Fitting a minibinder to a strand edge on FKBP9

An exposed beta-strand edge poses a double chemical problem. Its backbone offers hydrogen bonds that water already satisfies, so a partner must line up precisely with it while also fitting side chains against the greasy and charged surfaces alongside. Here the edge belonged to an FKBP-type domain of bovine peptidyl-prolyl cis-trans isomerase FKBP9, and the partner was a 67-residue minibinder.

Target sequence: GDYLKYHYNASLLDGTLLDSTWNLGKTYNIVLGFGQVVLGMDMGLREMCVGEKRTVIIPPHLGYGEAGVDGEVPGSAVLVFDIELLELV

Starting binder: LPKLGPGEYLVIINEEKKRARFIIFRKDGSIPEVEVLISELEEVAKQADEDIRRAILKFLREYRRRQ

All structures and binding outcomes here were predicted, not measured.

In the starting model, V11 and I13 of the binder's first strand paired backbone to backbone with target I57 and T55, while a second strand and a helix added flanking contacts. Each round made replacements in the current lead, the best binder so far, and was judged against it.

Round 1 combined E8D, N14D and E15K. Binder E8 had grazed target P59 and H61, and N14 had hydrogen-bonded to target E52. In the following loop, E15 had bonded to target T55 and the K53 backbone and rested against R54, near the like-charged D82. Computed binding went down. D8 gained a hydrogen bond to target H61 and K15 a salt bridge with D82, but E15's contacts vanished and D14 faced E52, acid against acid. Those costs probably outweighed the gains.

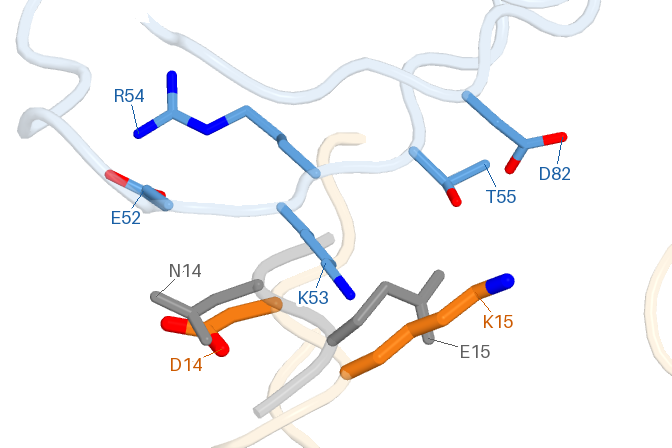
E15K and N14D near target E52, K53, T55 and D82, with old side chains gray, new ones orange and target residues blue. The close-ups each come from a single predicted structure, whose polar contacts are dashed; the text goes by what most predictions agree on, which may be fewer bonds.

Round 2 paired E15K, beside target K53, with F25S, whose second-strand phenylalanine had leaned on target L62. The pair was predicted to diminish binding sharply. No reliable bound arrangement emerged, so contacts could not explain the result, although serine would cover little of a leucine.

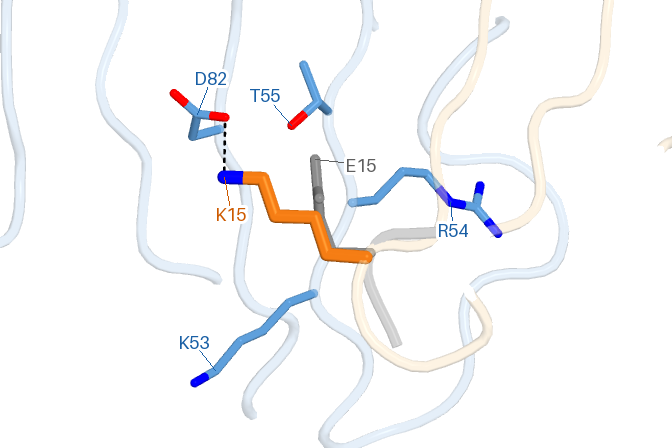
E15K with target K53, R54, T55 and D82.

Round 3 made L10S and V11A in the first strand. L10 had nestled among target M43, I58, P59 and L62, and V11 had lain against I57. Computed binding fell steeply, and the binder's placement became uncertain. Both replacements removed nonpolar bulk, which may have left the strand pairing poorly supported.

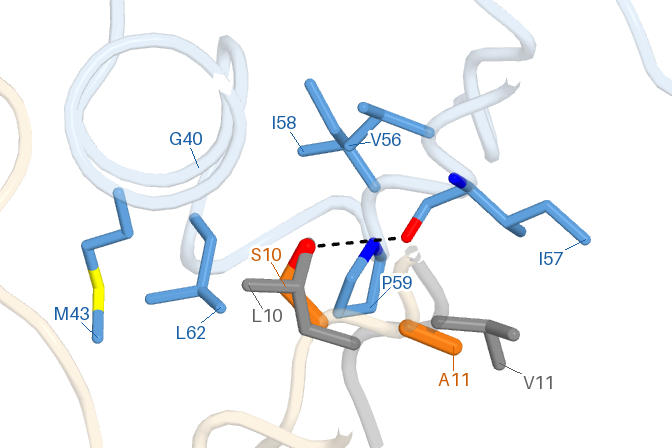
L10S and V11A with target M43, I57, I58 and L62.

Round 4 joined E15K to R21M and F25Y. The old residues had respectively bonded to target K53, brushed E47 and touched L62. This was predicted to be very damaging, leaving no trustworthy complex to inspect. Round 1 had carried E15K at a smaller cost, which cast some suspicion on the second-strand changes.

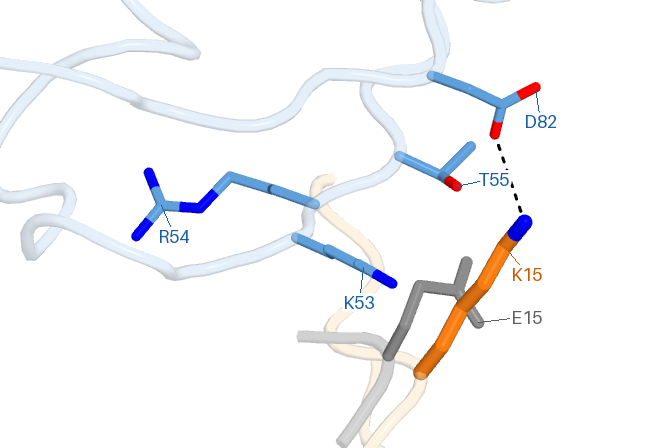
E15K beside target K53, R54, T55 and D82.

Round 5 brought L4Q, L10I and I13F. Loop residue L4 had covered target H61 and L62, L10 the patch around target M43, and I13 target T55. Computed binding dropped far, with no dependable docking. Isoleucine branches closer to the backbone than leucine and might have fitted poorly, but the polar glutamine or bulky phenylalanine could also have been responsible.

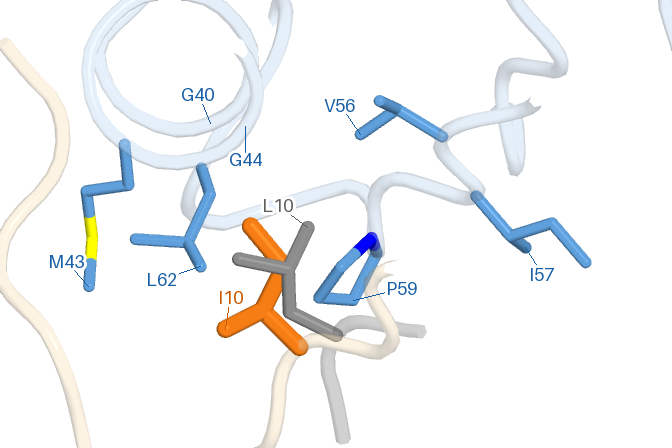
L10I with target G40, M43, V56 and L62.

Round 6 tried L10I with N14D, altering the leucine against target M43 and the amide bonded to target E52. The predicted damage was severe, and the binding geometry was unresolved. Altered shape at position 10 and charge repulsion at 14 were both plausible causes.

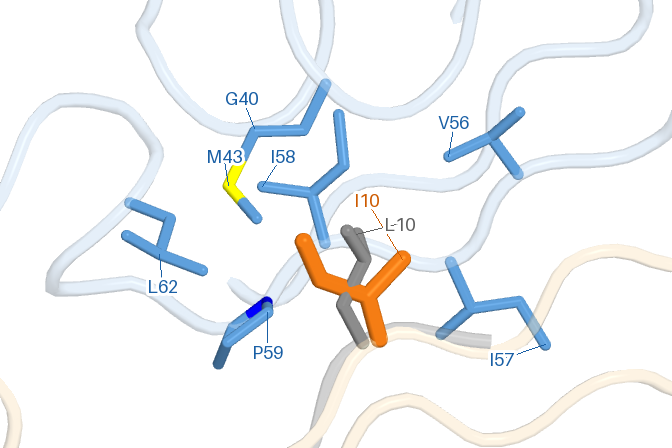
L10I among target M43, I58, P59 and L62.

Round 7 shortened two leucines through L4V and L10V. Both had touched target L62, with L10 also reaching M43 and I58. The pair was predicted to diminish binding greatly. No convincing complex formed, perhaps because valine, though hydrophobic, lacked the reach.

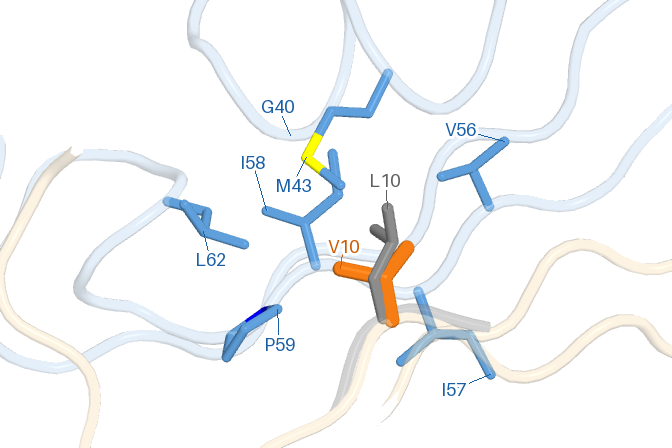
L10V with target M43, I58, P59 and L62.

Round 8 introduced V11E, I12H and E62I. V11 had met target I57, I12 had fitted against target G44, R54 and V56, and helix residue E62 had rested on target L13. Computed binding went far down, and the binder could not be placed with confidence. Burying polar groups along the paired strand would be costly, a likely but unproven explanation.

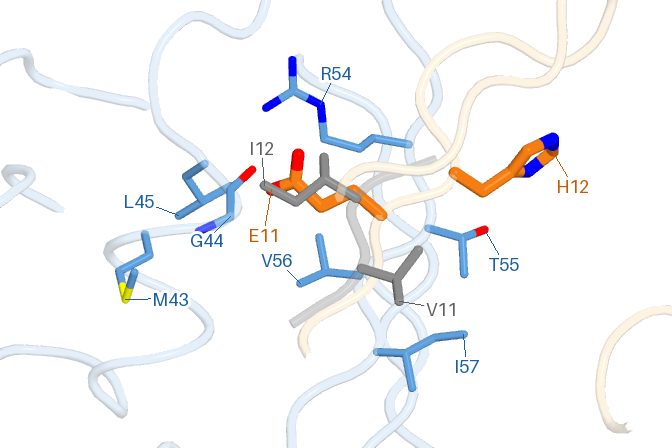
I12H and V11E, laid onto the earlier design's pose, with target G44, R54, V56 and I57.

Round 9 combined Y9W with L10V. Y9 had only skimmed target I57 and P59, next to L10 on the M43 patch. The replacements were predicted to be highly damaging and gave no reliable contacts. Valine at position 10, shared with round 7, was the simplest suspect.

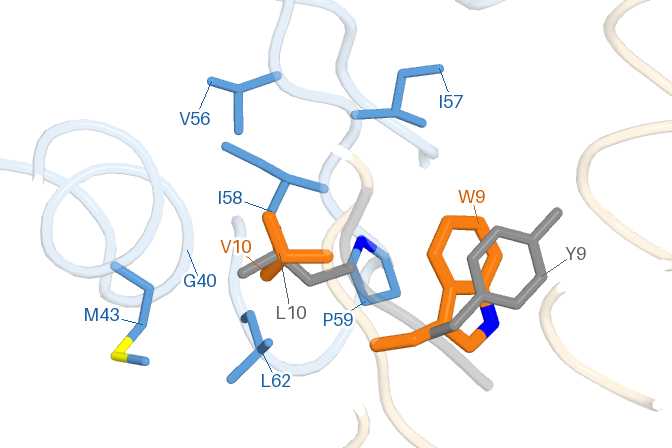
L10V and Y9W with target M43, I57, P59 and L62.

Round 10, still working from the starting binder, made L4N and E62S. L4 had lain against target H61 and L62, and E62 against target L13. The pair was predicted to boost binding and gave the new current lead. N4 held no steady contact and S62 scarcely reached L13, while binder F25 picked up target H61. Removing a carboxylate from beside a leucine may have helped, though the contacts offered no clear explanation.

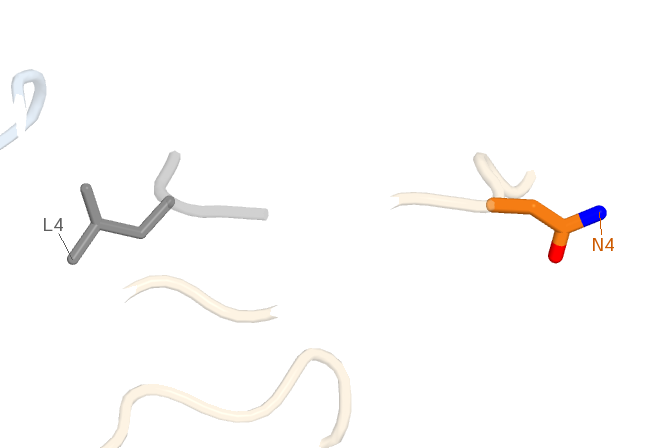
L4N, with the old binder laid onto the new pose and no target residue close enough to draw.

Round 11 placed F59Q and S62E in the helix, where F59 had pressed on target I57 and S62 had grazed target L13. Computed binding went down sharply. Q59 hardly reached I57, and E62 returned to L13. Despite gains elsewhere, binder L10, I13 and E15 lost packing against target P59, T55 and R54 respectively, suggesting that the helix changes had disturbed the strand's seating.

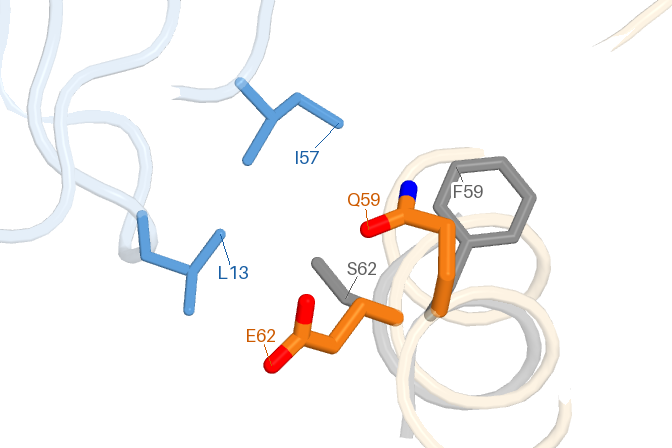
F59Q and S62E with target L13 and I57.

Round 12 made Y9R, I12G and F25H. Y9 had brushed target I57 and P59, I12 had sat against G44 and R54, and F25 against H61 and L62. A large loss of binding was predicted, without a credible bound structure. Glycine removes the side chain and loosens a strand, a plausible cause that could not be separated from the other changes.

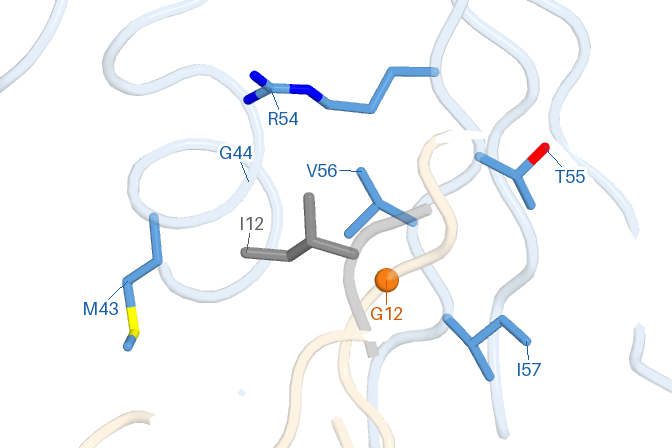
I12G, laid onto the earlier design's pose, with target G44, R54 and V56.

Round 13 tested V11I, E15S and R66F. V11 had paired with target I57, E15 had bonded to K53 and T55, and helix residue R66 had formed a salt bridge with target D82. The set was predicted to be tolerated, with binding about level, and was not carried forward. I11 kept the pairing, S15 had no steady partner, and F66 spread over target L13, T55, I57 and V80. New nonpolar packing may have offset the lost polar bonds.

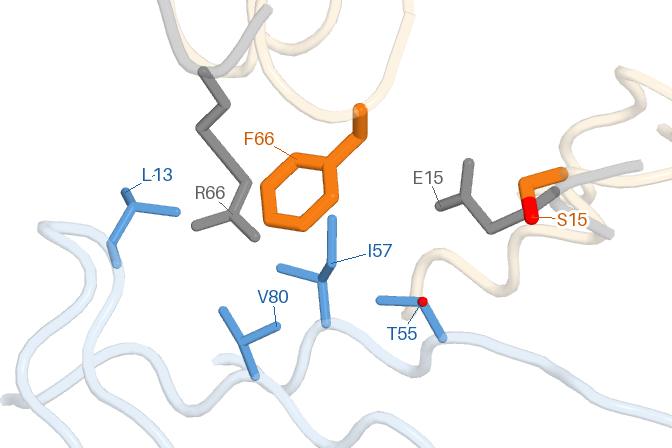
R66F and E15S, with the old binder laid onto the new pose, near target L13, T55, I57 and V80.

Round 14 paired E8M with L10Y. In the current lead, E8 had touched target P59 and hydrogen-bonded to H61, while L10 had met target M43, I58 and P59. Computed binding plunged, and no placement was dependable. Tyrosine may have been too large or too polar for the leucine's niche.

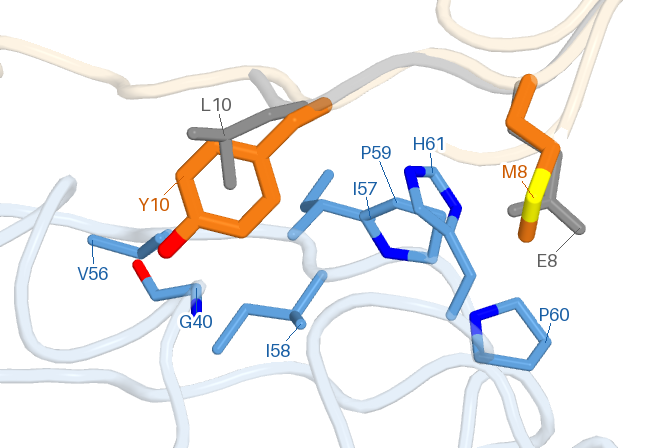
L10Y and E8M, laid onto the earlier design's pose, with target G40, I58, P59 and H61.

Round 15 made E8Y, at the residue beside target P59 and H61, and V11I, opposite target I57. This was predicted to be advantageous, and the variant became the current lead. Y8 lay against target P59, H61 and L62, and I11 preserved the pairing. Binder L10 and F25 gained target G40 and M43 respectively, although E15 let go of K53 and R54. An aromatic ring suits such a surface, making tyrosine the likelier contributor, but it was never tested alone.

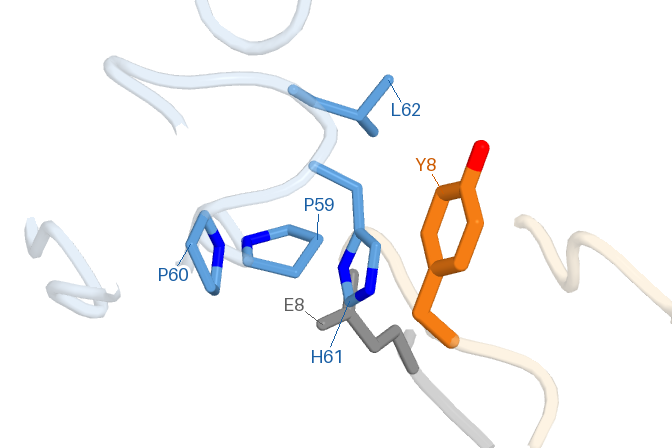
E8Y with target P59, P60, H61 and L62.

Round 16 combined N4L, I11V and F59Q. N4 had lacked a steady partner, I11 had paired with target I57, and F59 had by now settled on target T55. Computed binding went up, and all three were kept. L4 made no lasting contact and V11 held the pairing, while Q59 hydrogen-bonded to T55 and binder K58 to the backbone of target L13. Binder Y8 and L10 shed some packing. Unlike in round 11, glutamine had a polar partner and serine at position 62, which may explain the different outcome.

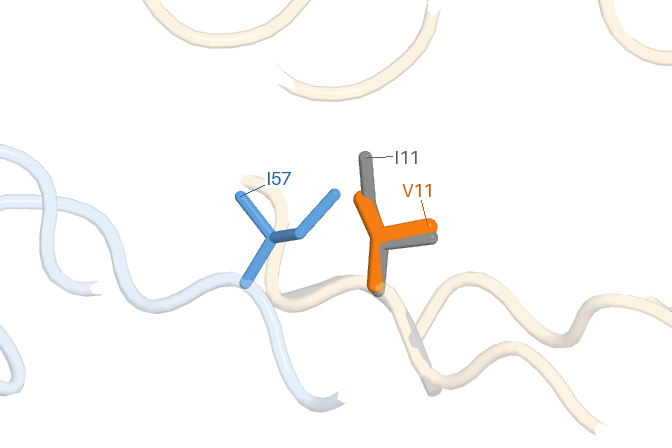
I11V with target I57.

The round 16 design was the best overall, with predicted binding far above the start and a confidently modelled interface. Its net changes were E8Y, F59Q and E62S.

Final binder: LPKLGPGYYLVIINEEKKRARFIIFRKDGSIPEVEVLISELEEVAKQADEDIRRAILKQLRSYRRRQ

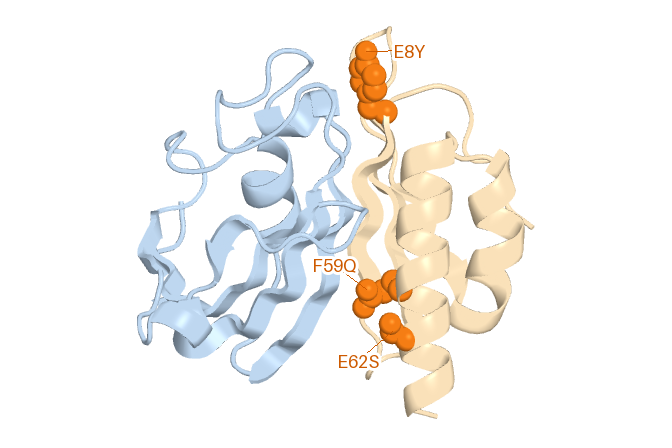
The whole final complex, with the target pale blue, the binder pale orange and side chains that differ from the start as orange spheres.

Taken together, the predictions favored a binder strand paired through positions 11 and 13 with target I57 and T55. They favored valine or isoleucine at 11, leucine at 10 against target G40, M43, V56 and I58, and isoleucine at 12 against target G44, R54 and V56. Around that core, the best model placed tyrosine at 8 beside target H61, phenylalanine at 25 over target M43 and L62, a neutral amide at 14 facing target E52, and arginine at 21 opposite target E47. Its helix covered target L13, I57, P59 and V78, with a small serine at 62 and glutamine at 59, the latter favored only in the setting where it reached target T55.

The predictions disfavored every variant that replaced binder L10, I12 or F25, put an acid at 14 or put lysine at 15. Because these replacements always came with others, each warning was an inference, best supported at position 10, where smaller, larger and differently branched side chains all accompanied large losses in computed binding.